A nanobody against an aminotransferase-fold enzyme from Enterobacteriaceae

The surface covered by this nanobody was a short, mostly hydrophobic strand of the target, bordered by helices and loops that carried polar and charged groups. The target was an aminotransferase class I/II-fold, pyridoxal phosphate-dependent enzyme from Enterobacteriaceae, and the sequence used may be only one domain of it. Every structure here, and every gain, loss or absence of change, was computed rather than measured. Residues in both chains are numbered sequentially from the first one shown.

Target sequence: NHLVASQGIYSAIGGLVHAGDEVIYFEPSFDSYAPIVRLQGATPVAIKLTVPDFAINWDEVRAAITPRTRMIIINTPHNPSGQVLS

Starting nanobody: QVQLVESVGGLVQPGDSLRLSCAASGPDFDSYMMAWFRQVPGKEREFVSHIKSTGSTKYADSVEGRFTISRDSAKRTVYLQMNTLAPEDTAAYYCAALKPIPVSPNEAILIISWGQGTLVTVSS

In silico complex, binder last:
Amino acid sequence: NHLVASQGIYSAIGGLVHAGDEVIYFEPSFDSYAPIVRLQGATPVAIKLTVPDFAINWDEVRAAITPRTRMIIINTPHNPSGQVLS
Amino acid sequence: QVQLVESVGGLVQPGDSLRLSCAASGPDFDSYMMAWFRQVPGKEREFVSHIKSTGSTKYADSVEGRFTISRDSAKRTVYLQMNTLAPEDTAAYYCAALKPIPVSPNEAILIISWGQGTLVTVSS
């Protein structure tokens, strides 16, 4: 996730996230999403990826979602958008 | 950006049934996963159910067998049929739509749109 991909995510945060929102993201990540999320007045919520395969635990994601959750940032090489909340 | 409007909830007796609906405005309803969450005041919210665009469903253990989620693409509406209601089902119920947006080959976001919530009260 190099500069071009990070630019797209930063633009999405700036354009779509509002004060009081929550944004879920996963660690480790190459980019520091938390400062940009905080600049919108929103709260970053980190979920740690499981080693060694760095898979998303969708049960943990469902447990982290609140009525304030606006965005979940997914940064993996396998295009996980098609596997959302499996 | 989608707007979600839940039906009016209600006050019911234990054992009763109630059907909630959530109408979505805007395009691309068929691309969304639709979900219901609930929150008892002063407690953390909990997942209730979701339905994918494919029709695949999932339920929290506490409601499985009693609640049924469904969707109607023509009406752009998701439903929650709640049977055998008990006092522990008393909560504000929130409809949610989750839209995947690809950003790059390795990055995507899920945008969550929330309804305003509707109160369901099951008296004792």

In the starting model, CDR3 lay along the target's strand. The backbones of the binder's Asn106, Ala108, Leu110 and Ile112 paired with those of the target's Thr76, Ile74, Ile72 and Arg70. Around that core, the binder's Met33 in CDR1 sat against the target's Leu85, Lys58 in CDR2 lay near Arg62, and framework residues Phe37, Arg45, Phe47, Tyr94 and Trp114 covered parts of the stretch from Arg62 to Thr69. Each design below was compared with the running best, which changed only when a design was predicted to improve on it.

The first design carried L110K, in the middle of CDR3. Leu110 paired with Ile72 through its backbone and rested its side chain on the target's Ile72 and Val84. For the L110K variant, the interface with the target was predicted to bind much worse, and the start remained the running best. The model gave no dependable placement for Lys110. A likely reason is that a positive charge was a poor replacement for a hydrophobic side chain beside Ile72 and Val84.

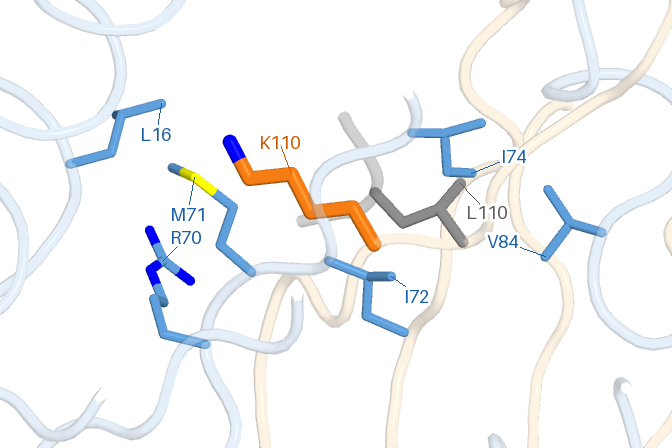
L110K laid onto the earlier pose near the target's Ile72, Ile74 and Val84, with the old side chain in gray, the new one in orange and the target's residues in blue. Throughout, dashed lines are the polar contacts of just the one model drawn; only those that persist from model to model count as bonds in the text.

The mutation N106I came next. Asn106 in CDR3 paired its backbone with Thr76 of the target and touched that residue with its side chain. Variant N106I, scored against the target, showed a large predicted loss in affinity, so it was not carried forward. No reliable contacts could be read for Ile106. The exchange of a polar side chain for a hydrophobic one beside Thr76 may have contributed.

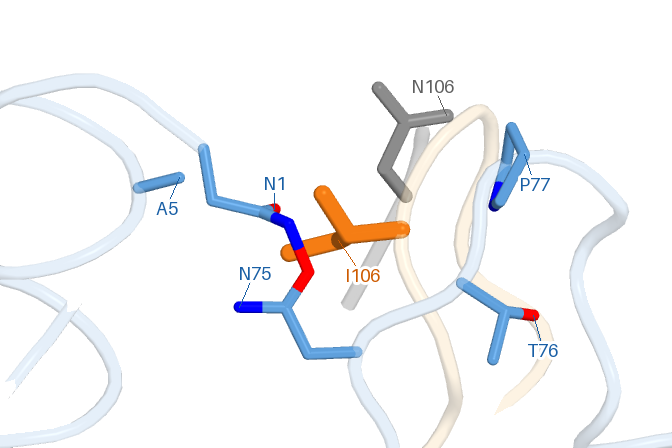
N106I laid onto the earlier pose, with the target's Asn75, Thr76 and Pro77 among the residues drawn.

I109L altered a CDR3 residue whose side chain packed against the target's Met71 and Ile73. The predicted verdict on this variant was strongly destabilizing for binding, and the start was kept. The position of Leu109 could not be modelled with confidence. Leucine is as hydrophobic as isoleucine and about the same size, so the contacts do not explain so large an effect.

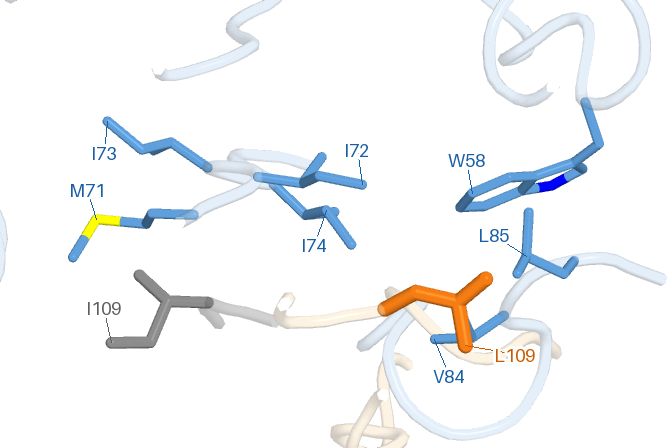
I109L laid onto the earlier pose near the target's Met71, Ile72, Ile73 and Ile74.

N106L returned to the CDR3 residue beside the target's Thr76, again starting from the asparagine. As a result of N106L, much of the affinity toward the target was predicted to be lost, and the running best did not change. Leu106 had no trustworthy placement. As with isoleucine, the loss of a polar side chain here is a plausible cause.

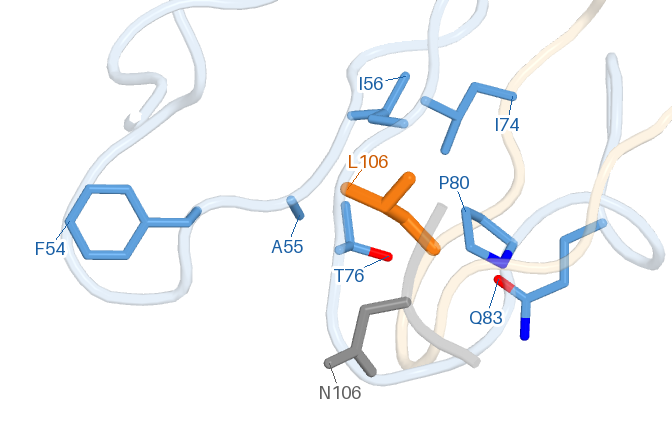
N106L laid onto the earlier pose, with the target's Ile74, Thr76 and Pro80 among the residues drawn.

V103N lay near the start of CDR3, where Val103 packed against Gly8 and Ile9 on a target helix. For the V103N variant, the interface with the target was predicted to bind much worse, so valine was retained. The new contacts were too uncertain to interpret. Asparagine is more polar than valine, which probably suited the surface of Ile9 less well.

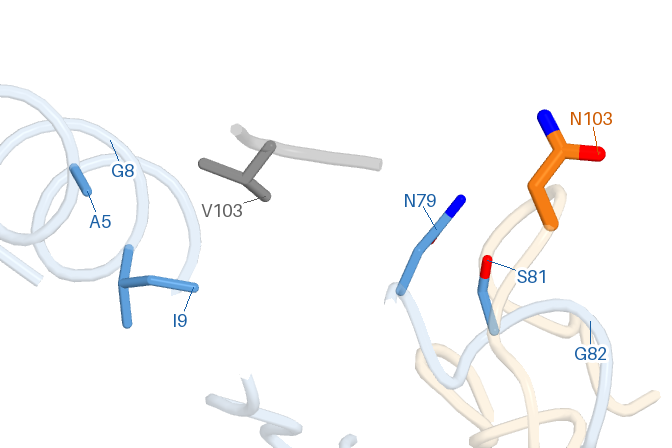
V103N laid onto the earlier pose near the target's Ala5, Gly8 and Ile9.

E107P replaced a CDR3 glutamate that touched Ala5, Ile9 and Asn75 of the target. Glu107 also formed a hydrogen bond to Asn75, but it sat close to Asp31, which has the same negative charge. Variant E107P, scored against the target, showed a large predicted loss in affinity and was set aside. Pro107 could not be placed dependably. Proline's rigid ring may have been a poor fit for this stretch of the loop.

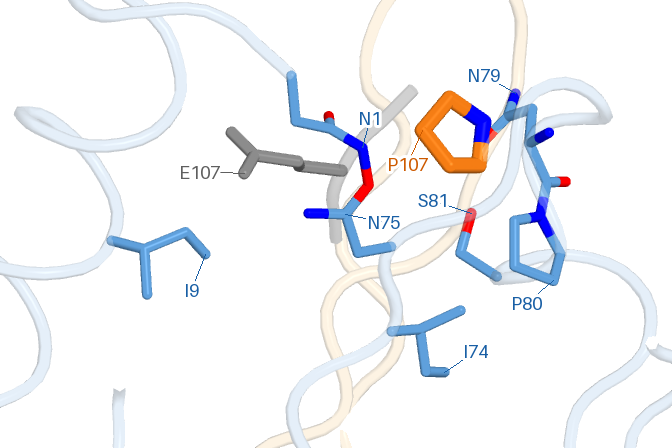
E107P laid onto the earlier pose near the target's Ile9, Ile74 and Asn75.

L98N changed a residue at the base of CDR3 that had no steady contact with the target. The predicted verdict was neutral for binding, and the running best stayed as it was. Asn98 made no steady contact either. Elsewhere, the binder's Glu107 gained a hydrogen bond to the target's Ser6, while Ser104 and Glu107 both lost their packing on Ala5. A position away from the target would be expected to have little direct influence.

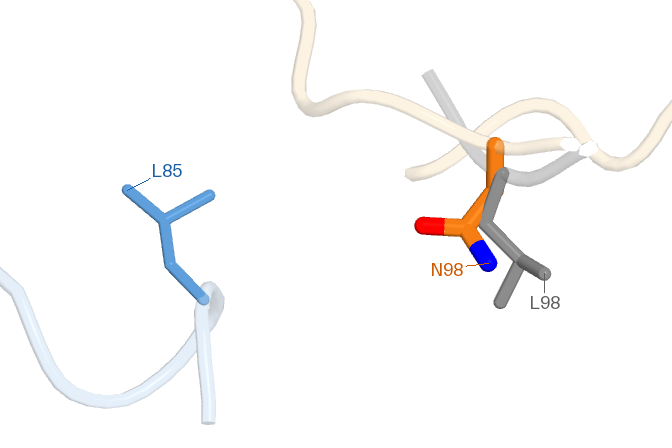
L98N, with the target's Leu85 drawn.

I109N put a polar side chain at the CDR3 position that packed on the target's Met71 and Ile73. As a result of I109N, affinity toward the target was predicted to be largely lost, and isoleucine was kept. No firm placement emerged for Asn109. Its polarity was probably unfavorable beside those hydrophobic residues, although the result for leucine suggests that hydrophobicity alone was not enough.

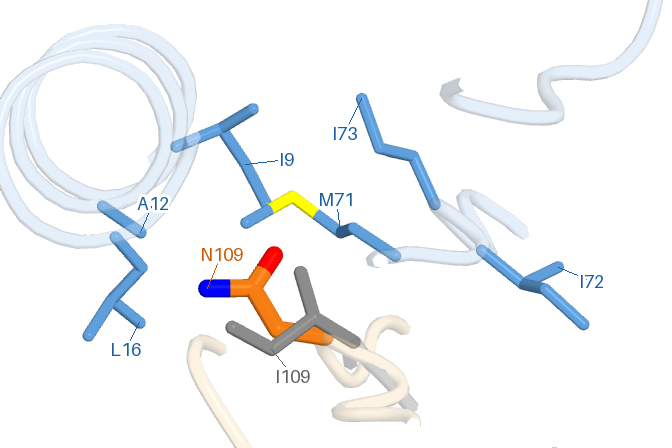
I109N laid onto the earlier pose near the target's Leu16, Met71 and Ile73.

M33W moved attention to CDR1, where Met33 packed against Leu85 in a target loop. For the M33W variant, the interface with the target was predicted to bind much worse, so methionine stayed. The model was not sure where Trp33 would sit. Tryptophan is much bulkier than methionine, and the space beside Leu85 may not have accommodated it.

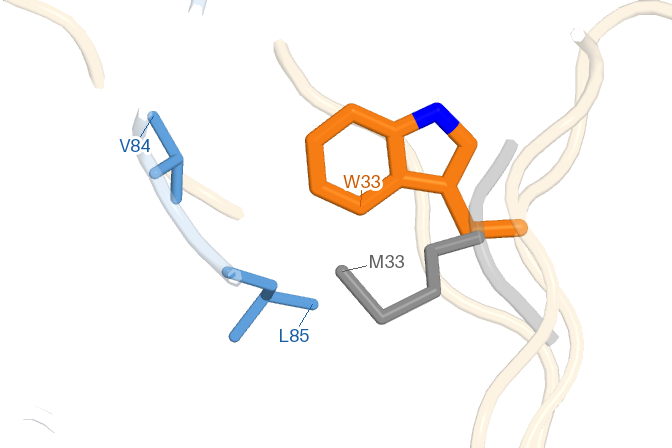
M33W near the target's Val84 and Leu85.

I112R affected the far end of the CDR3 pairing. Ile112 packed on Thr69, Arg70 and Ile72 of the target, and its backbone paired with that of Arg70. Variant I112R, scored against the target, showed a large predicted loss in affinity, leaving the start as the running best. The contacts of Arg112 could not be resolved. Placing a second positive charge near the target's Arg70 probably caused repulsion.

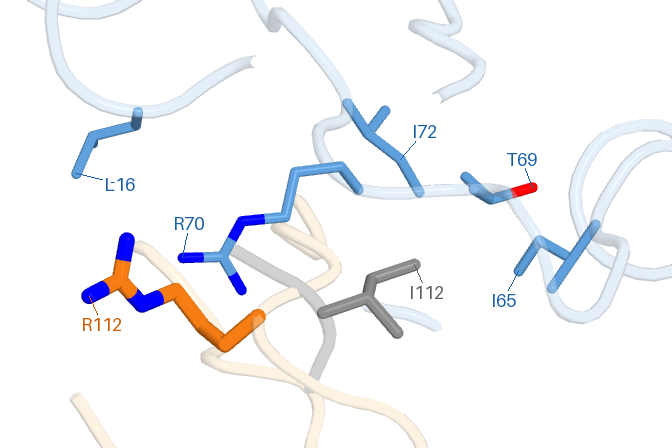
I112R laid onto the earlier pose near the target's Thr69, Arg70 and Ile72.

I112V tested a smaller hydrophobic side chain at the same position, against the same Thr69, Arg70 and Ile72. The predicted verdict was neutral for binding, so the change was not carried forward. Val112 kept all of isoleucine's contacts, including the backbone pairing with Arg70, while the binder's Ser104 lost its packing on Ala5. The similar character of the two side chains fits the result.

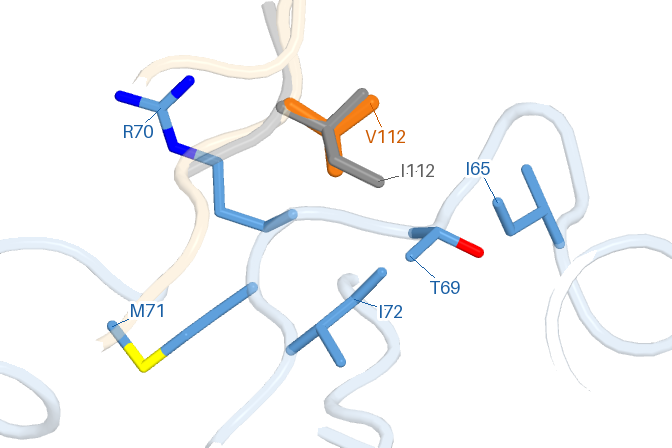
I112V near the target's Thr69, Arg70 and Ile72.

The following design combined M33Q and N106K. Met33 packed on the target's Leu85, and Asn106 touched Thr76 and paired with its backbone. As a result of M33Q and N106K together, much of the affinity toward the target was predicted to be lost, and neither was kept. Neither new side chain had a dependable placement. Polar glutamine may have suited Leu85 poorly, but the pair does not show which mutation mattered.

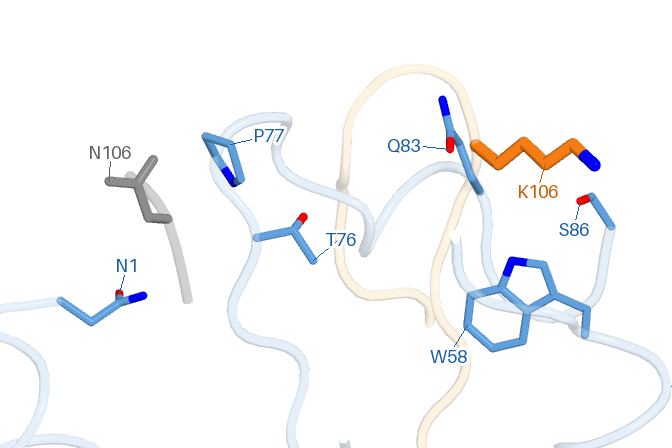
N106K, from the design that also carried M33Q, laid onto the earlier pose near the target's Thr76 and Pro77.

L98F and I109M were also made together. Leu98 had no steady contact with the target, whereas Ile109 packed on Met71 and Ile73. For the L98F and I109M variant, the interface with the target was predicted to bind much worse, and the start remained in place. Neither Phe98 nor Met109 could be positioned with confidence. Both changes kept a hydrophobic side chain, so the contacts do not explain the loss or assign it to either one.

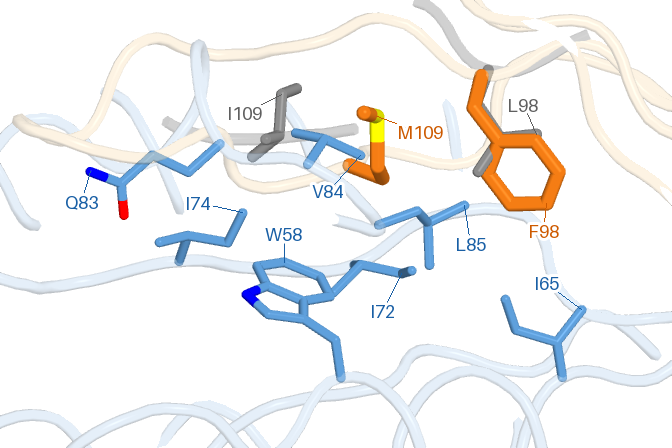
I109M and L98F laid onto the earlier pose, with the target's Ile72, Ile74 and Val84 among the residues drawn.

K58L replaced a CDR2 lysine that packed on the target's Arg62 despite their like charges. Variant K58L, scored against the target, showed no predicted change in affinity, so lysine was retained. Leu58 still packed on Arg62, and the binder's Ser104 lost its contact with Ala5. Removing the like charge would be expected to help, but no net benefit appeared.

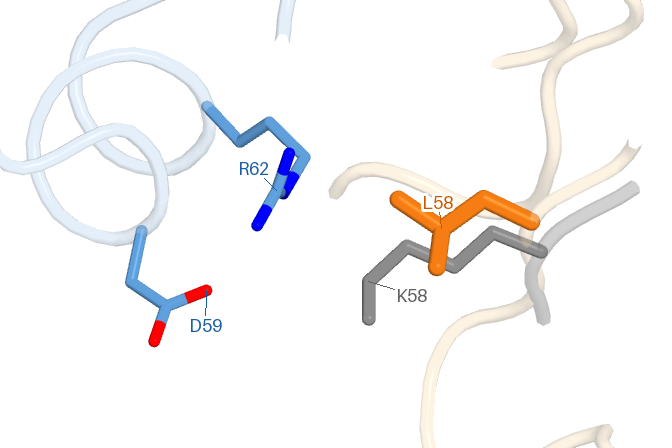
K58L near the target's Asp59 and Arg62.

I109Y placed an aromatic side chain where Ile109 packed against the target's Met71 and Ile73. The predicted verdict was strongly destabilizing for binding, and the running best was unchanged. Tyr109 had no reliable placement. Its larger size and its hydroxyl group may both have been unfavorable at this site.

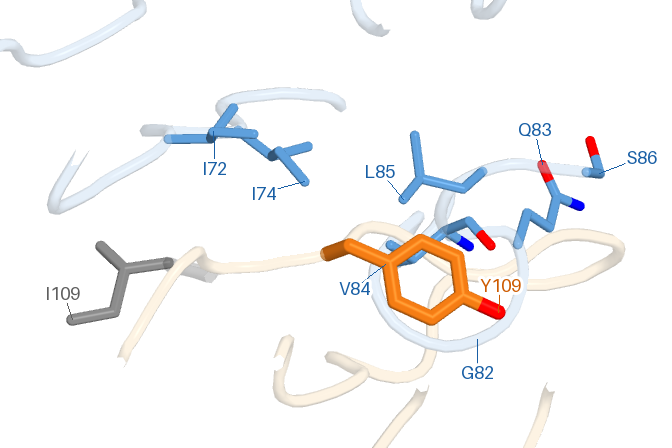
I109Y laid onto the earlier pose, with the target's Ile72, Ile74 and Val84 among the residues drawn.

P105G changed a CDR3 proline that only grazed the target's Thr76. As a result of P105G, affinity toward the target was predicted to be gained, and this design became the running best. Gly105 made no steady contact itself, but the whole pose shifted. The side chains of the binder's His50 and Lys52 gained hydrogen bonds to the backbones of Leu85 and Val84, and Glu107 now paired its backbone with Ile74. Glu107 also left Ala5, Ile9 and the like charge of Asp31. Glycine's small size and flexibility may have let the loop settle differently.

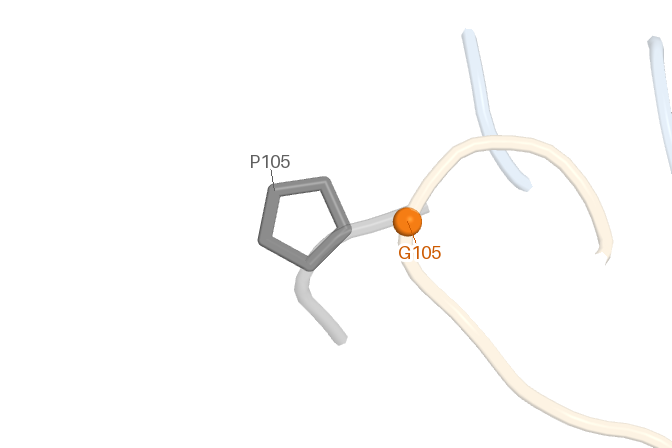
P105G, with no target residue close enough to be drawn.

E107I was made on that new running best, in which Glu107 paired with Ile74 through its backbone and packed against it. For the E107I variant, the interface with the target was predicted to bind better, and the mutation was carried forward alongside P105G. Ile107 kept both contacts and added packing on Val84. Nearby, the backbone of Gly105 and the side chain of Asn106 gained hydrogen bonds to Thr76, while Ile111 lost its packing on Arg70. A hydrophobic side chain probably suited Ile74 and Val84 better than a charged one.

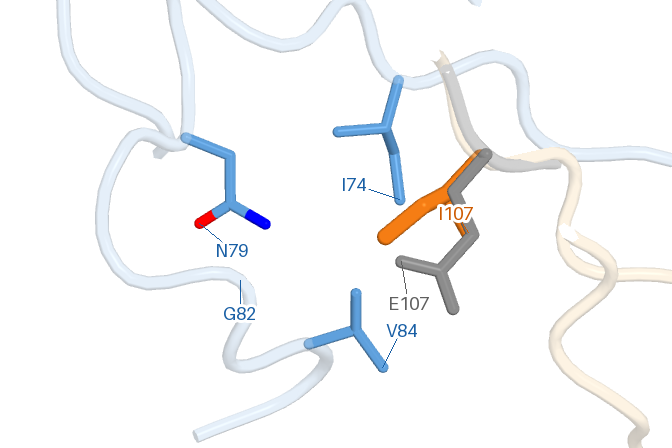
E107I near the target's Ile74 and Val84.

G105Q then replaced the new glycine, whose backbone formed a hydrogen bond to the target's Thr76. Variant G105Q, scored against the target, showed no predicted change in affinity, and Gly105 was kept. Gln105 paired with Thr76 through its backbone. The binder's Asn106 gained hydrogen bonds to Tyr33 and to the backbone of Ile74, along with packing on Ile73, but lost its contacts with Asn75 and Thr76. Ile107 also lost its packing on Ile74. These exchanges may roughly have cancelled out.

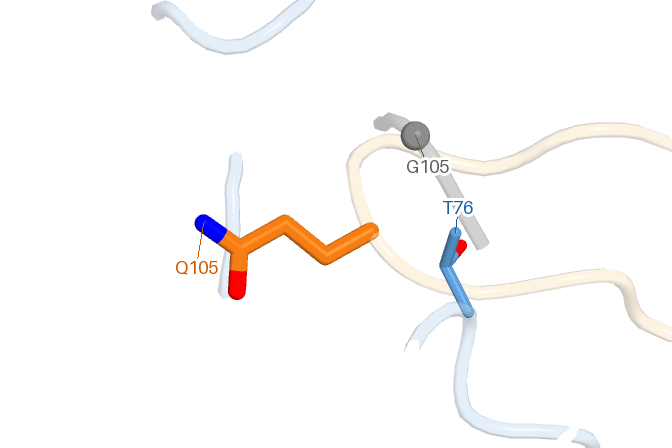
G105Q near the target's Thr76.

The last design joined K58Y with N106H. Lys58 packed on the target's Arg62 with a like charge nearby, while Asn106 packed on Ile9 and Asn75 and used its side chain to reach the backbone of Thr76. The predicted verdict on the pair was stabilizing for binding, and both mutations were carried forward. Tyr58 kept the packing on Arg62 and formed a hydrogen bond to Asp59. His106 packed on Ile9, Tyr33, Ile74 and Asn75, formed hydrogen bonds to Asp31 and Tyr33, and bonded to Thr76 through its backbone. Gly105 gained backbone pairing with Thr76, although Ile107 lost its packing on Ile74. Two aromatic side chains able to form hydrogen bonds plausibly suited this mixed surface, but their separate contributions remain unknown.

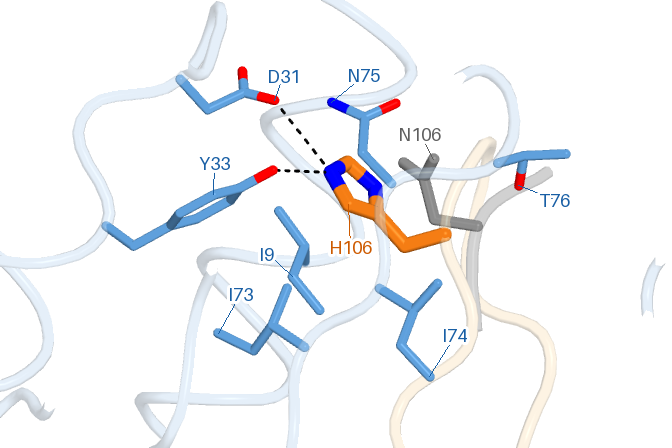
N106H, from the design that also carried K58Y, near the target's Asp31, Tyr33, Asn75 and Thr76.

The overall best was therefore the design carrying K58Y, P105G, N106H and E107I, and its predicted improvement over the start was large.

Final nanobody: QVQLVESVGGLVQPGDSLRLSCAASGPDFDSYMMAWFRQVPGKEREFVSHIKSTGSTYYADSVEGRFTISRDSAKRTVYLQMNTLAPEDTAAYYCAALKPIPVSGHIAILIISWGQGTLVTVSS

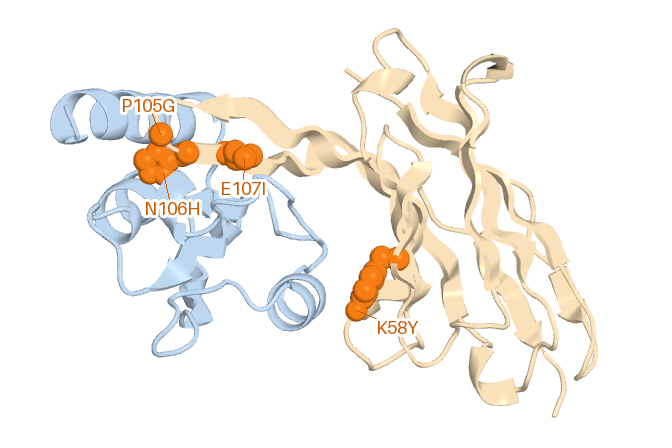
The whole final complex, with the target in pale blue, the binder in pale orange and the side chains that differ from the start as orange spheres.

What this target appears to want is a CDR3 that runs along its strand. In the final model, the backbones of the binder's Gly105, Ile107, Ile109 and Ile111 paired with Thr76, Ile74, Ile72 and Arg70, one binder residue earlier than in the start. The predictions favor glycine over proline at 105, with glutamine no different from glycine. At 107, they favor isoleucine over glutamate in the shifted pose; proline was predicted to be much worse, but only in the original one.

Hydrophobic side chains carried much of the rest. The predictions favor keeping Val103 near Gly8 and Ile9, Leu110 near the strand, and isoleucine at 109, where leucine, asparagine and tyrosine each brought a large predicted loss. Methionine at 109 was tested only together with L98F. At 112, valine matched isoleucine and arginine did not. All of these tests came before the pose shifted, so they are less certain guides to the final arrangement.

At 106, the predictions favor a polar side chain over isoleucine or leucine. Histidine looked promising beside Asp31 and Tyr33, but it was tested only with K58Y, and lysine only with M33Q. At 58, leucine made no difference, and tyrosine's own value is unproven. Met33 is best kept against Leu85, since tryptophan was predicted to be much worse. His50 and Lys52 are also worth preserving for their hydrogen bonds to the backbones of Leu85 and Val84. Above all, the predictions advise against placing charge beside the hydrophobic strand or adding positive charge near Arg70.